Nanobody variants against a MerR family transcriptional regulator from Campylobacterales

The target is a Campylobacterales MerR family regulator, or possibly one domain of it: MHDYDEPVYLISIVSKVLDIHPQTLRQYEREGLVSPGRTEGKMRLYSAHDMDRIRMILNLTKELGVNLAGVDVIFRLQERIAEYEREIEELRARILELGGETD

The starting binder is a nanobody (VHH): EVQLLESGGGEVQPGGSLRLSCAASGFTFSDYAVSWYRQAPGKQREWVSVISVVGDTYYAESVKGRFTISRDNAKNTLYLQMSSLRAEDTAVYYCAKLNGWFPDGPPSYWGQGTLVTVKP

The two are predicted to dock like this:
Amino acid sequence: MHDYDEPVYLISIVSKVLDIHPQTLRQYEREGLVSPGRTEGKMRLYSAHDMDRIRMILNLTKELGVNLAGVDVIFRLQERIAEYEREIEELRARILELGGETD
Amino acid sequence: EVQLLESGGGEVQPGGSLRLSCAASGFTFSDYAVSWYRQAPGKQREWVSVISVVGDTYYAESVKGRFTISRDNAKNTLYLQMSSLRAEDTAVYYCAKLNGWFPDGPPSYWGQGTLVTVKP
Repeated sequence: MHDYDEPVYLISIVSKVLDIHPQTLRQYEREGLVSPGRTEGKMRLYSAHDMDRIRMILNLTKELGVNLAGVDVIFRLQERIAEYEREIEELRARILELGGETD
Repeated sequence: EVQLLESGGGEVQPGGSLRLSCAASGFTFSDYAVSWYRQAPGKQREWVSVISVVGDTYYAESVKGRFTISRDNAKNTLYLQMSSLRAEDTAVYYCAKLNGWFPDGPPSYWGQGTLVTVKP
């Protein structure tokens, strides 16, 4: 899926689609929770990937009452888990190449 | 152990419909993006559709408007509703698990596949 990370949505579109104030979107960027792209004119552009992340932030903050510091920790832990799962997958493939079994 | 088991394949006439299912086990299904791929005879496996943890869906251009991906996290099941089927949709369809919440990387586990044949 080659368009998932392509930055194409202006902040005004994201604000309308997700029913979220633009200042809140800027706060998410300041907290490092999203990293939108920029045009040559320095306008923020969000990708589909960014939209999914923002939707997750809204779920965590509004439905579970997690503050943004907590969301940041959760995102970092999820990324670490995904990295470890990739490493496990690579190690399992290596074991199979060496004639082992991975049950 | 991660297991993905596809079902629902079969023979259909052009214009027909099928619903594929994928039963998932061995991982927390609701924590991962999951996807459908397909492989026609003599061709490379190609992406069909993906659904994220937050329920956002994405489709290959060749199936957009005809296929609908969905998930039921309570049943650990991924679905693909296929309609307006064409001969070029004939393929083995695979369920795939990604490594995170979002569809931003290659799948890590695959099912064995279910054959869909659209008769000419």

The site is mostly helical and takes in target residues from Ala48 to Met56 and from Ile74 onward, together with the loop residues Met1 and Tyr4. The starting nanobody meets it mainly through CDR2 and CDR3. Residues are numbered sequentially along each chain, with no antibody scheme applied. All structures here are models, and the effects on binding are estimates that no experiment has tested. Each variant is made from and compared with the incumbent, the best design up to that point.

K97L puts leucine in place of a CDR3 lysine that forms a salt bridge with target Glu85. With this mutation, the predicted hold on the target loosens greatly. The variant has no reliably modeled pose, so its contacts are unknown. Leucine cannot pair with a carboxylate, and the missing charge is the likely cost.

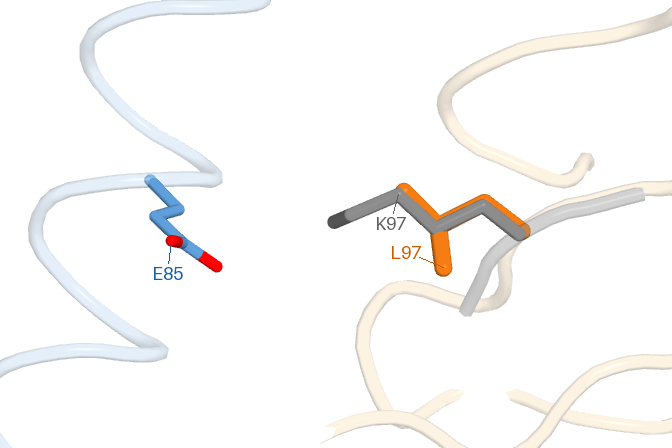
K97L overlaid on the earlier pose beside target Glu85, with the old side chain gray, the new one orange and target residues blue. Dashes in these pictures mark polar contacts in a single prediction; only those that persist from model to model count as bonds in the text.

F102Y adds a hydroxyl to the CDR3 ring that rests against target Tyr4, His49, Asp52 and Arg53. Relative to the incumbent, it is predicted to strongly disfavor complex formation. No convincing complex emerges. The hydroxyl may be hard to accommodate among these closely spaced residues.

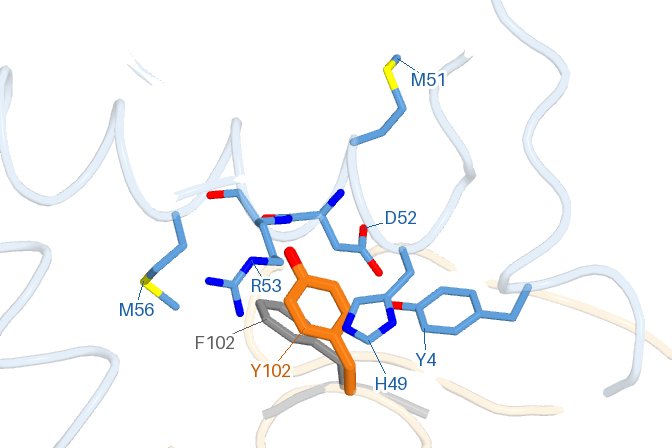
F102Y overlaid on the earlier pose, among target Tyr4, His49, Asp52 and Arg53.

S108A removes the hydroxyl from a CDR3 serine that touches target Glu89. The variant is predicted to bind far worse and is dropped. Its placement is uncertain, and the serine's modest contact does not explain so large a loss.

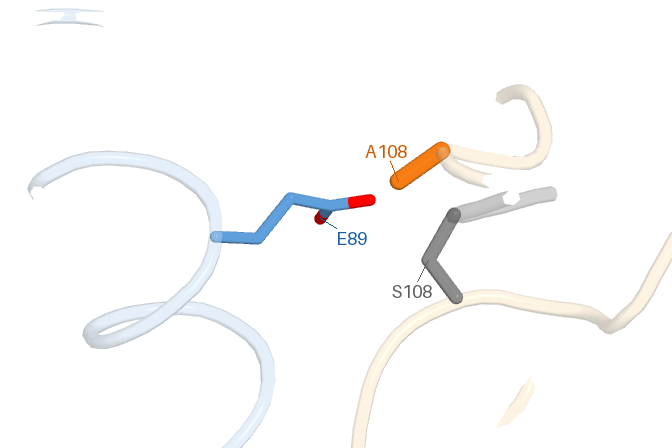
S108A overlaid on the earlier pose, beside target Glu89.

G100A adds a methyl group to a CDR3 glycine that only grazes target Gln78. The expected effect is much weaker binding. The model cannot place this variant with confidence. Glycine may permit a loop shape, or a close approach to the helix, that alanine does not.

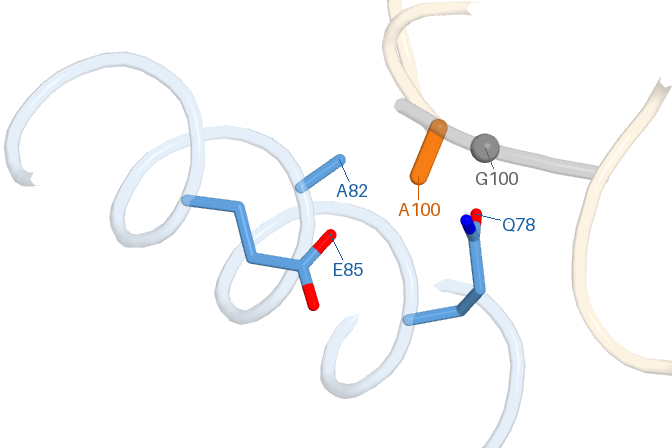
G100A overlaid on the earlier pose, near target Gln78, Ala82 and Glu85.

W101K substitutes lysine for the CDR3 tryptophan that lies against target Met56, Ile74, Phe75 and Gln78. The binder's computed grip loosens sharply, and no dependable pose remains. A flexible, charged chain is probably a poor replacement for a broad ring on this largely nonpolar patch.

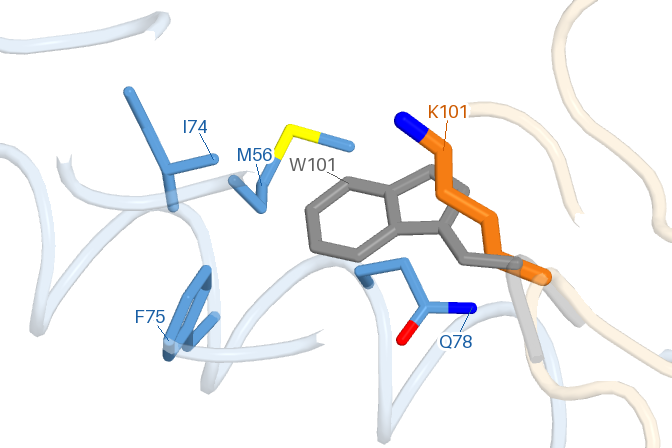
W101K overlaid on the earlier pose, with target Met56, Ile74, Phe75 and Gln78.

P103V replaces the CDR3 proline that contacts target Tyr4. Compared with the incumbent, the mutation heavily disfavors the modeled complex, leaving its geometry unresolved. Valine is also nonpolar, which suggests that proline contributes by restraining the backbone next to binder Trp101 and Phe102.

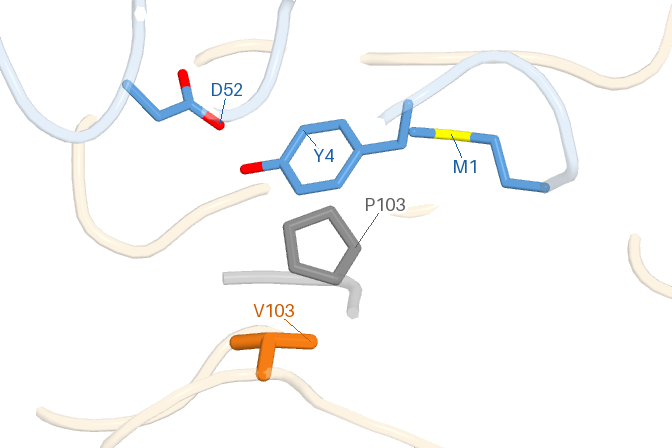
P103V overlaid on the earlier pose, near target Met1, Tyr4 and Asp52.

D104Y places tyrosine where a CDR3 aspartate touches target Tyr4 and His49. The variant shows no clear gain or loss in predicted binding, so the starting design remains the incumbent. The nanobody adopts a different pose, with its Tyr104 against target Arg55, Met56 and Asn59. The tie therefore says little about how tyrosine would suit the aspartate's original surroundings.

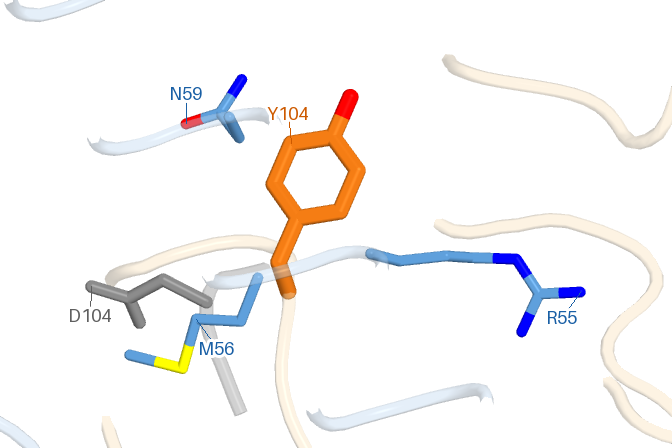
D104Y with the earlier binder overlaid on the new pose, beside target Arg55, Met56 and Asn59.

V54H introduces histidine at a CDR2 valine that nestles against target Asp52, Arg55 and Met56. Binding is expected to become far weaker. There is no trustworthy pose from which to read new contacts, but a larger, more polar ring plausibly fits badly where valine sits close to the helix.

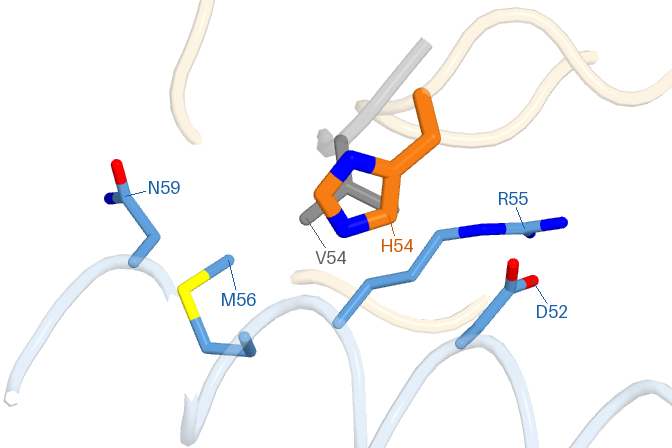
V54H with target Asp52, Arg55, Met56 and Asn59.

N99R exchanges a CDR3 asparagine, in contact with target Arg86, for arginine. With N99R, the predicted hold tightens greatly, and the variant becomes the incumbent. Arg99 keeps the Arg86 contact and forms a salt bridge with target Glu89, while binder Trp101 gains a hydrogen bond to target Gln78. The longer side chain probably helps by reaching a further turn of the helix.

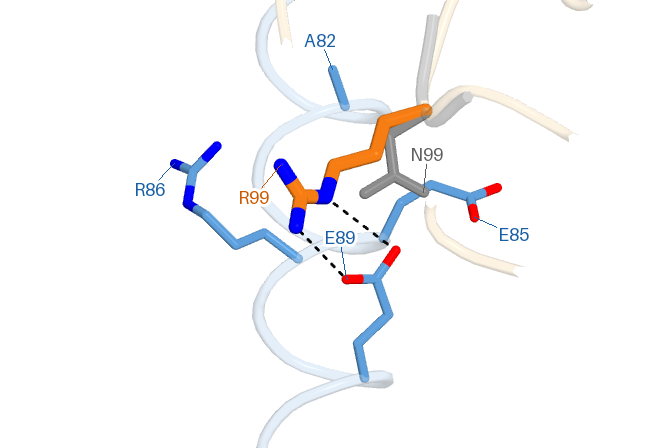
N99R with target Ala82, Glu85, Arg86 and Glu89.

D56S, made with Arg99 in place, changes a CDR2 aspartate to serine. The aspartate touches target Asp52 and Arg55, forming a salt bridge with the arginine while lying near the like charge of Asp52. Relative to the incumbent, the mutation is predicted to strongly favor complex formation, and it is carried forward with N99R. Ser56 makes a hydrogen bond to target Asp52. Turning a repulsion into a hydrogen bond apparently outweighs the lost salt bridge.

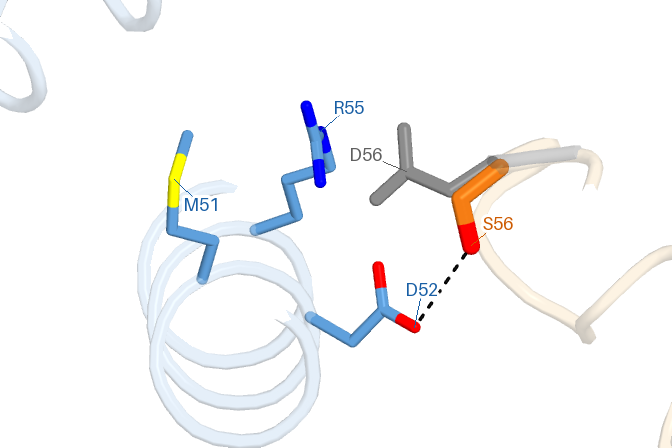
D56S with target Met51, Asp52 and Arg55.

S56Q replaces that serine, the partner of target Asp52, with a longer neutral side chain. The variant binds worse in the prediction and is set aside. Gln56 lies against target Asp52 and Arg55 but directs its hydrogen bond to Arg55. Target Asp52 loses its contact with binder Val54 and gains packing from binder Tyr58, and binder Phe102 reaches target Met56. The added contacts seem not to make up for a small hydrogen bond donor facing Asp52.

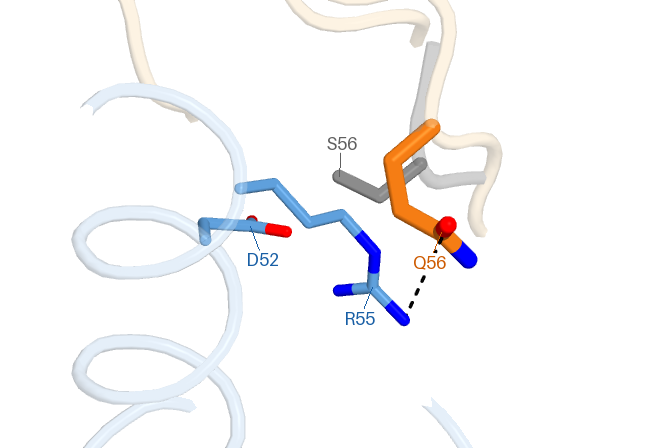
S56Q with target Asp52 and Arg55.

S56E puts glutamate at the same serine, again opposite target Asp52. The expected result is much weaker binding. Glu56 touches target Asp52 and Arg55 and forms a salt bridge with the latter, while binder Val54 loses its Asp52 contact. Both acids tried at this position fare far worse than serine, and neutral glutamine costs less, which points to repulsion from Asp52 as an important penalty.

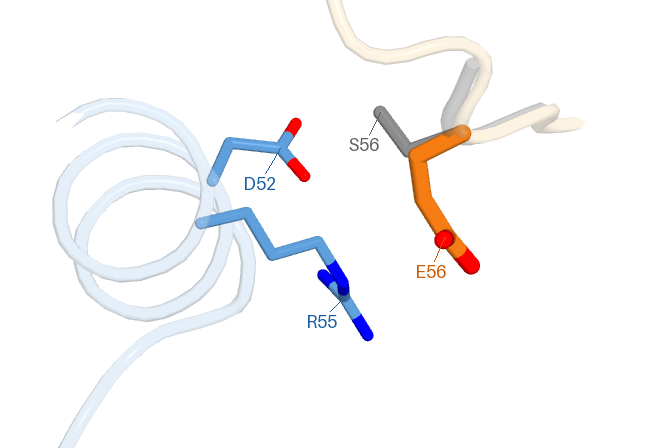
S56E with target Asp52 and Arg55.

R99Y substitutes tyrosine for an arginine that, in the incumbent, lies along target Glu85 and Arg86 and pairs with Glu89. The modeled hold on the target is essentially unchanged, and Arg99 stays. Tyr99 rests against the same residues without a salt bridge, and binder Tyr109 no longer packs against target Arg92. Since arginine and tyrosine perform alike and asparagine lags, reaching Glu89 may matter more than carrying a positive charge.

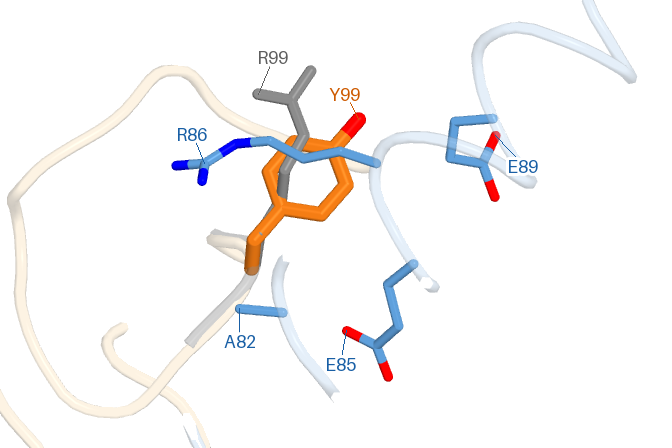
R99Y with target Ala82, Glu85, Arg86 and Glu89.

Y109R replaces a CDR3 tyrosine that lies against target Arg92 and makes a hydrogen bond to it. The mutation seems to leave predicted complex formation about where it was, and it is not adopted. Arg109 gives up those interactions and brings its positive charge near Arg92. The contacts do not explain the tie, though this edge of the interface may simply contribute little.

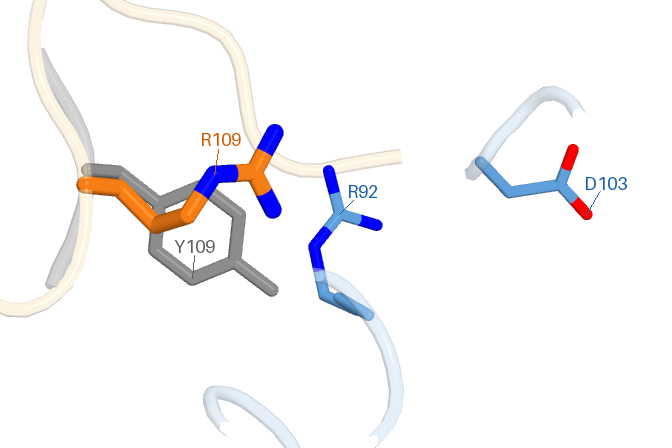
Y109R with target Arg92 and Asp103.

S52K installs lysine at a CDR2 serine that makes only glancing contact with target Asp52. The variant is computed to bind far worse and is discarded. Lys52 touches target Tyr4 and forms no salt bridge with Asp52. Binder Phe102 trades its contact with target Tyr4 for one with His49, binder Pro103 leaves target Met1, and binder Trp101 loses its hydrogen bond to target Gln78. The long side chain probably disturbs the seating of CDR3.

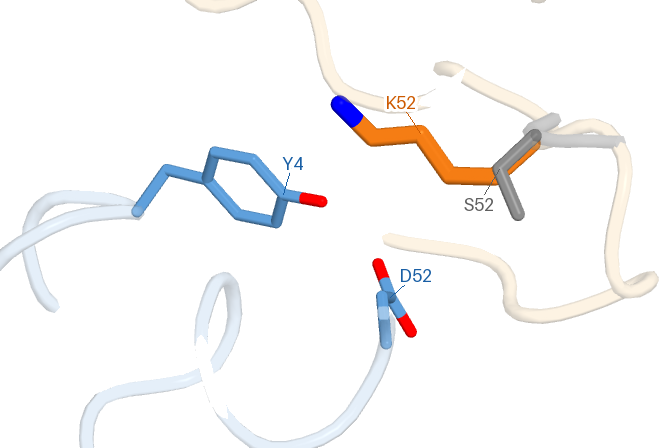
S52K with target Tyr4 and Asp52.

D104L puts leucine at the CDR3 aspartate that touches target Tyr4 and His49. The predicted effect is that binding weakens greatly. Leu104 keeps the same neighbors, while binder Pro103 loses contact with target Met1, a small change for so large an effect. Aspartate may help hold the loop in this arrangement, which would also fit the altered pose seen with tyrosine.

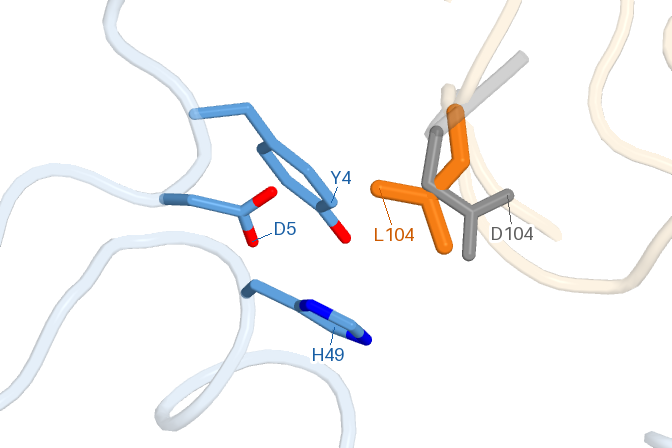
D104L with target Tyr4, Asp5 and His49.

W101I exchanges tryptophan for isoleucine where the incumbent covers target Met56, Ile74, Phe75 and Gln78 and makes a hydrogen bond to Gln78. The computed hold loosens drastically, and the binder cannot be positioned reliably. Taken with the lysine variant, this suggests that the patch needs the breadth of the indole ring and that nonpolar character alone is insufficient.

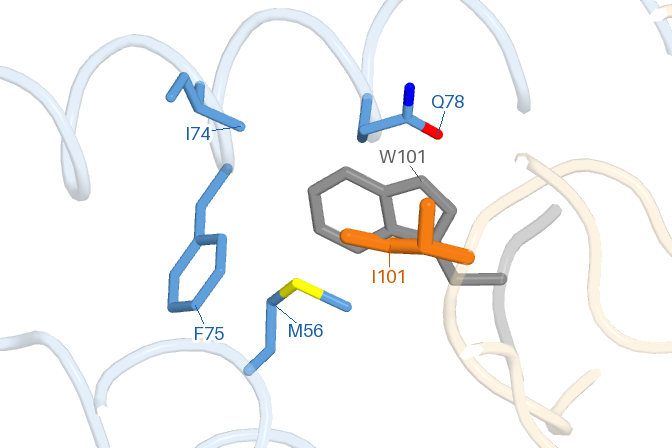
W101I with target Met56, Ile74, Phe75 and Gln78.

F102Y is now made on the incumbent carrying Arg99 and Ser56, where the phenylalanine contacts target Tyr4, Asp52 and Arg53. Relative to that design, it is predicted to disfavor complex formation, and Phe102 stays. Tyr102 keeps those contacts and adds target His49, while binder Ser56 gains a hydrogen bond to target Arg55. These gains do not account for the loss, which may reflect the cost of partly burying a hydroxyl. The penalty is milder than in the starting design, perhaps because the rest of the interface now maintains the pose.

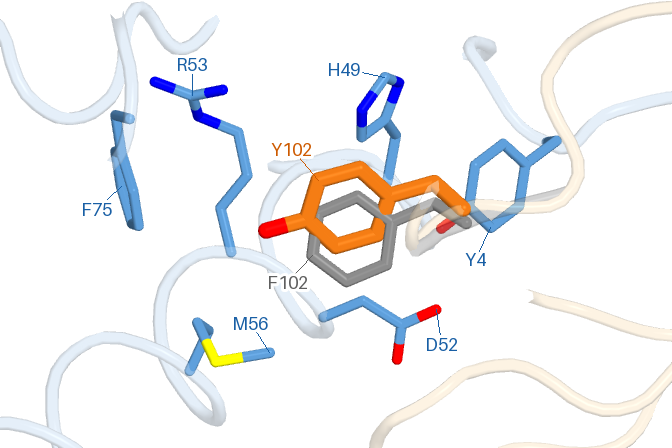
F102Y with target Tyr4, His49, Asp52, Arg53, Met56 and Phe75.

The best design overall carries N99R and D56S, has a confidently modeled interface, and is predicted to bind far better than the start: EVQLLESGGGEVQPGGSLRLSCAASGFTFSDYAVSWYRQAPGKQREWVSVISVVGSTYYAESVKGRFTISRDNAKNTLYLQMSSLRAEDTAVYYCAKLRGWFPDGPPSYWGQGTLVTVKP

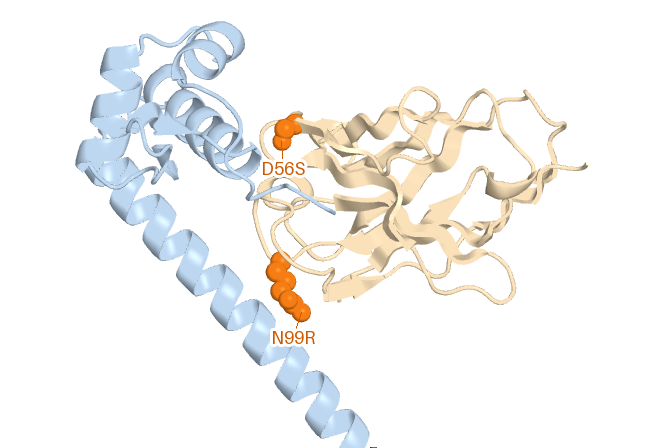
The whole final complex, with the target pale blue, the binder pale orange and the side chains that differ from the start as orange spheres.

The predictions favor a binder built around a nonpolar CDR3 core. Binder Trp101 covers the target patch of Met56, Ile74, Phe75 and Gln78, and binder Phe102, preferred without a hydroxyl, sits among target Tyr4, Asp52 and Arg53. The flanking Gly100 and Pro103 probably shape this loop. Along the target helix bearing Glu85, Arg86 and Glu89, the models prefer lysine at binder position 97 to pair with Glu85, and a side chain at 99 long enough to reach Glu89, either arginine or tyrosine. In CDR2 they favor compact residues: serine at 52, valine at 54 and, at 56, a neutral serine that makes a hydrogen bond to target Asp52. Binder Tyr32, Trp47, Val53 and Tyr58 also contact the target, but no variant tests them.

The predictions argue against an acid at binder position 56, even one that pairs with target Arg55, against added bulk at 52 or 54, and against lysine or isoleucine at 101. Leucine at 104 and alanine at 108 are also disfavored, for less evident reasons, whereas position 109 tolerates arginine. Extra contacts alone do not ensure better predicted binding, since the size and charge of each side chain must also suit its neighbors.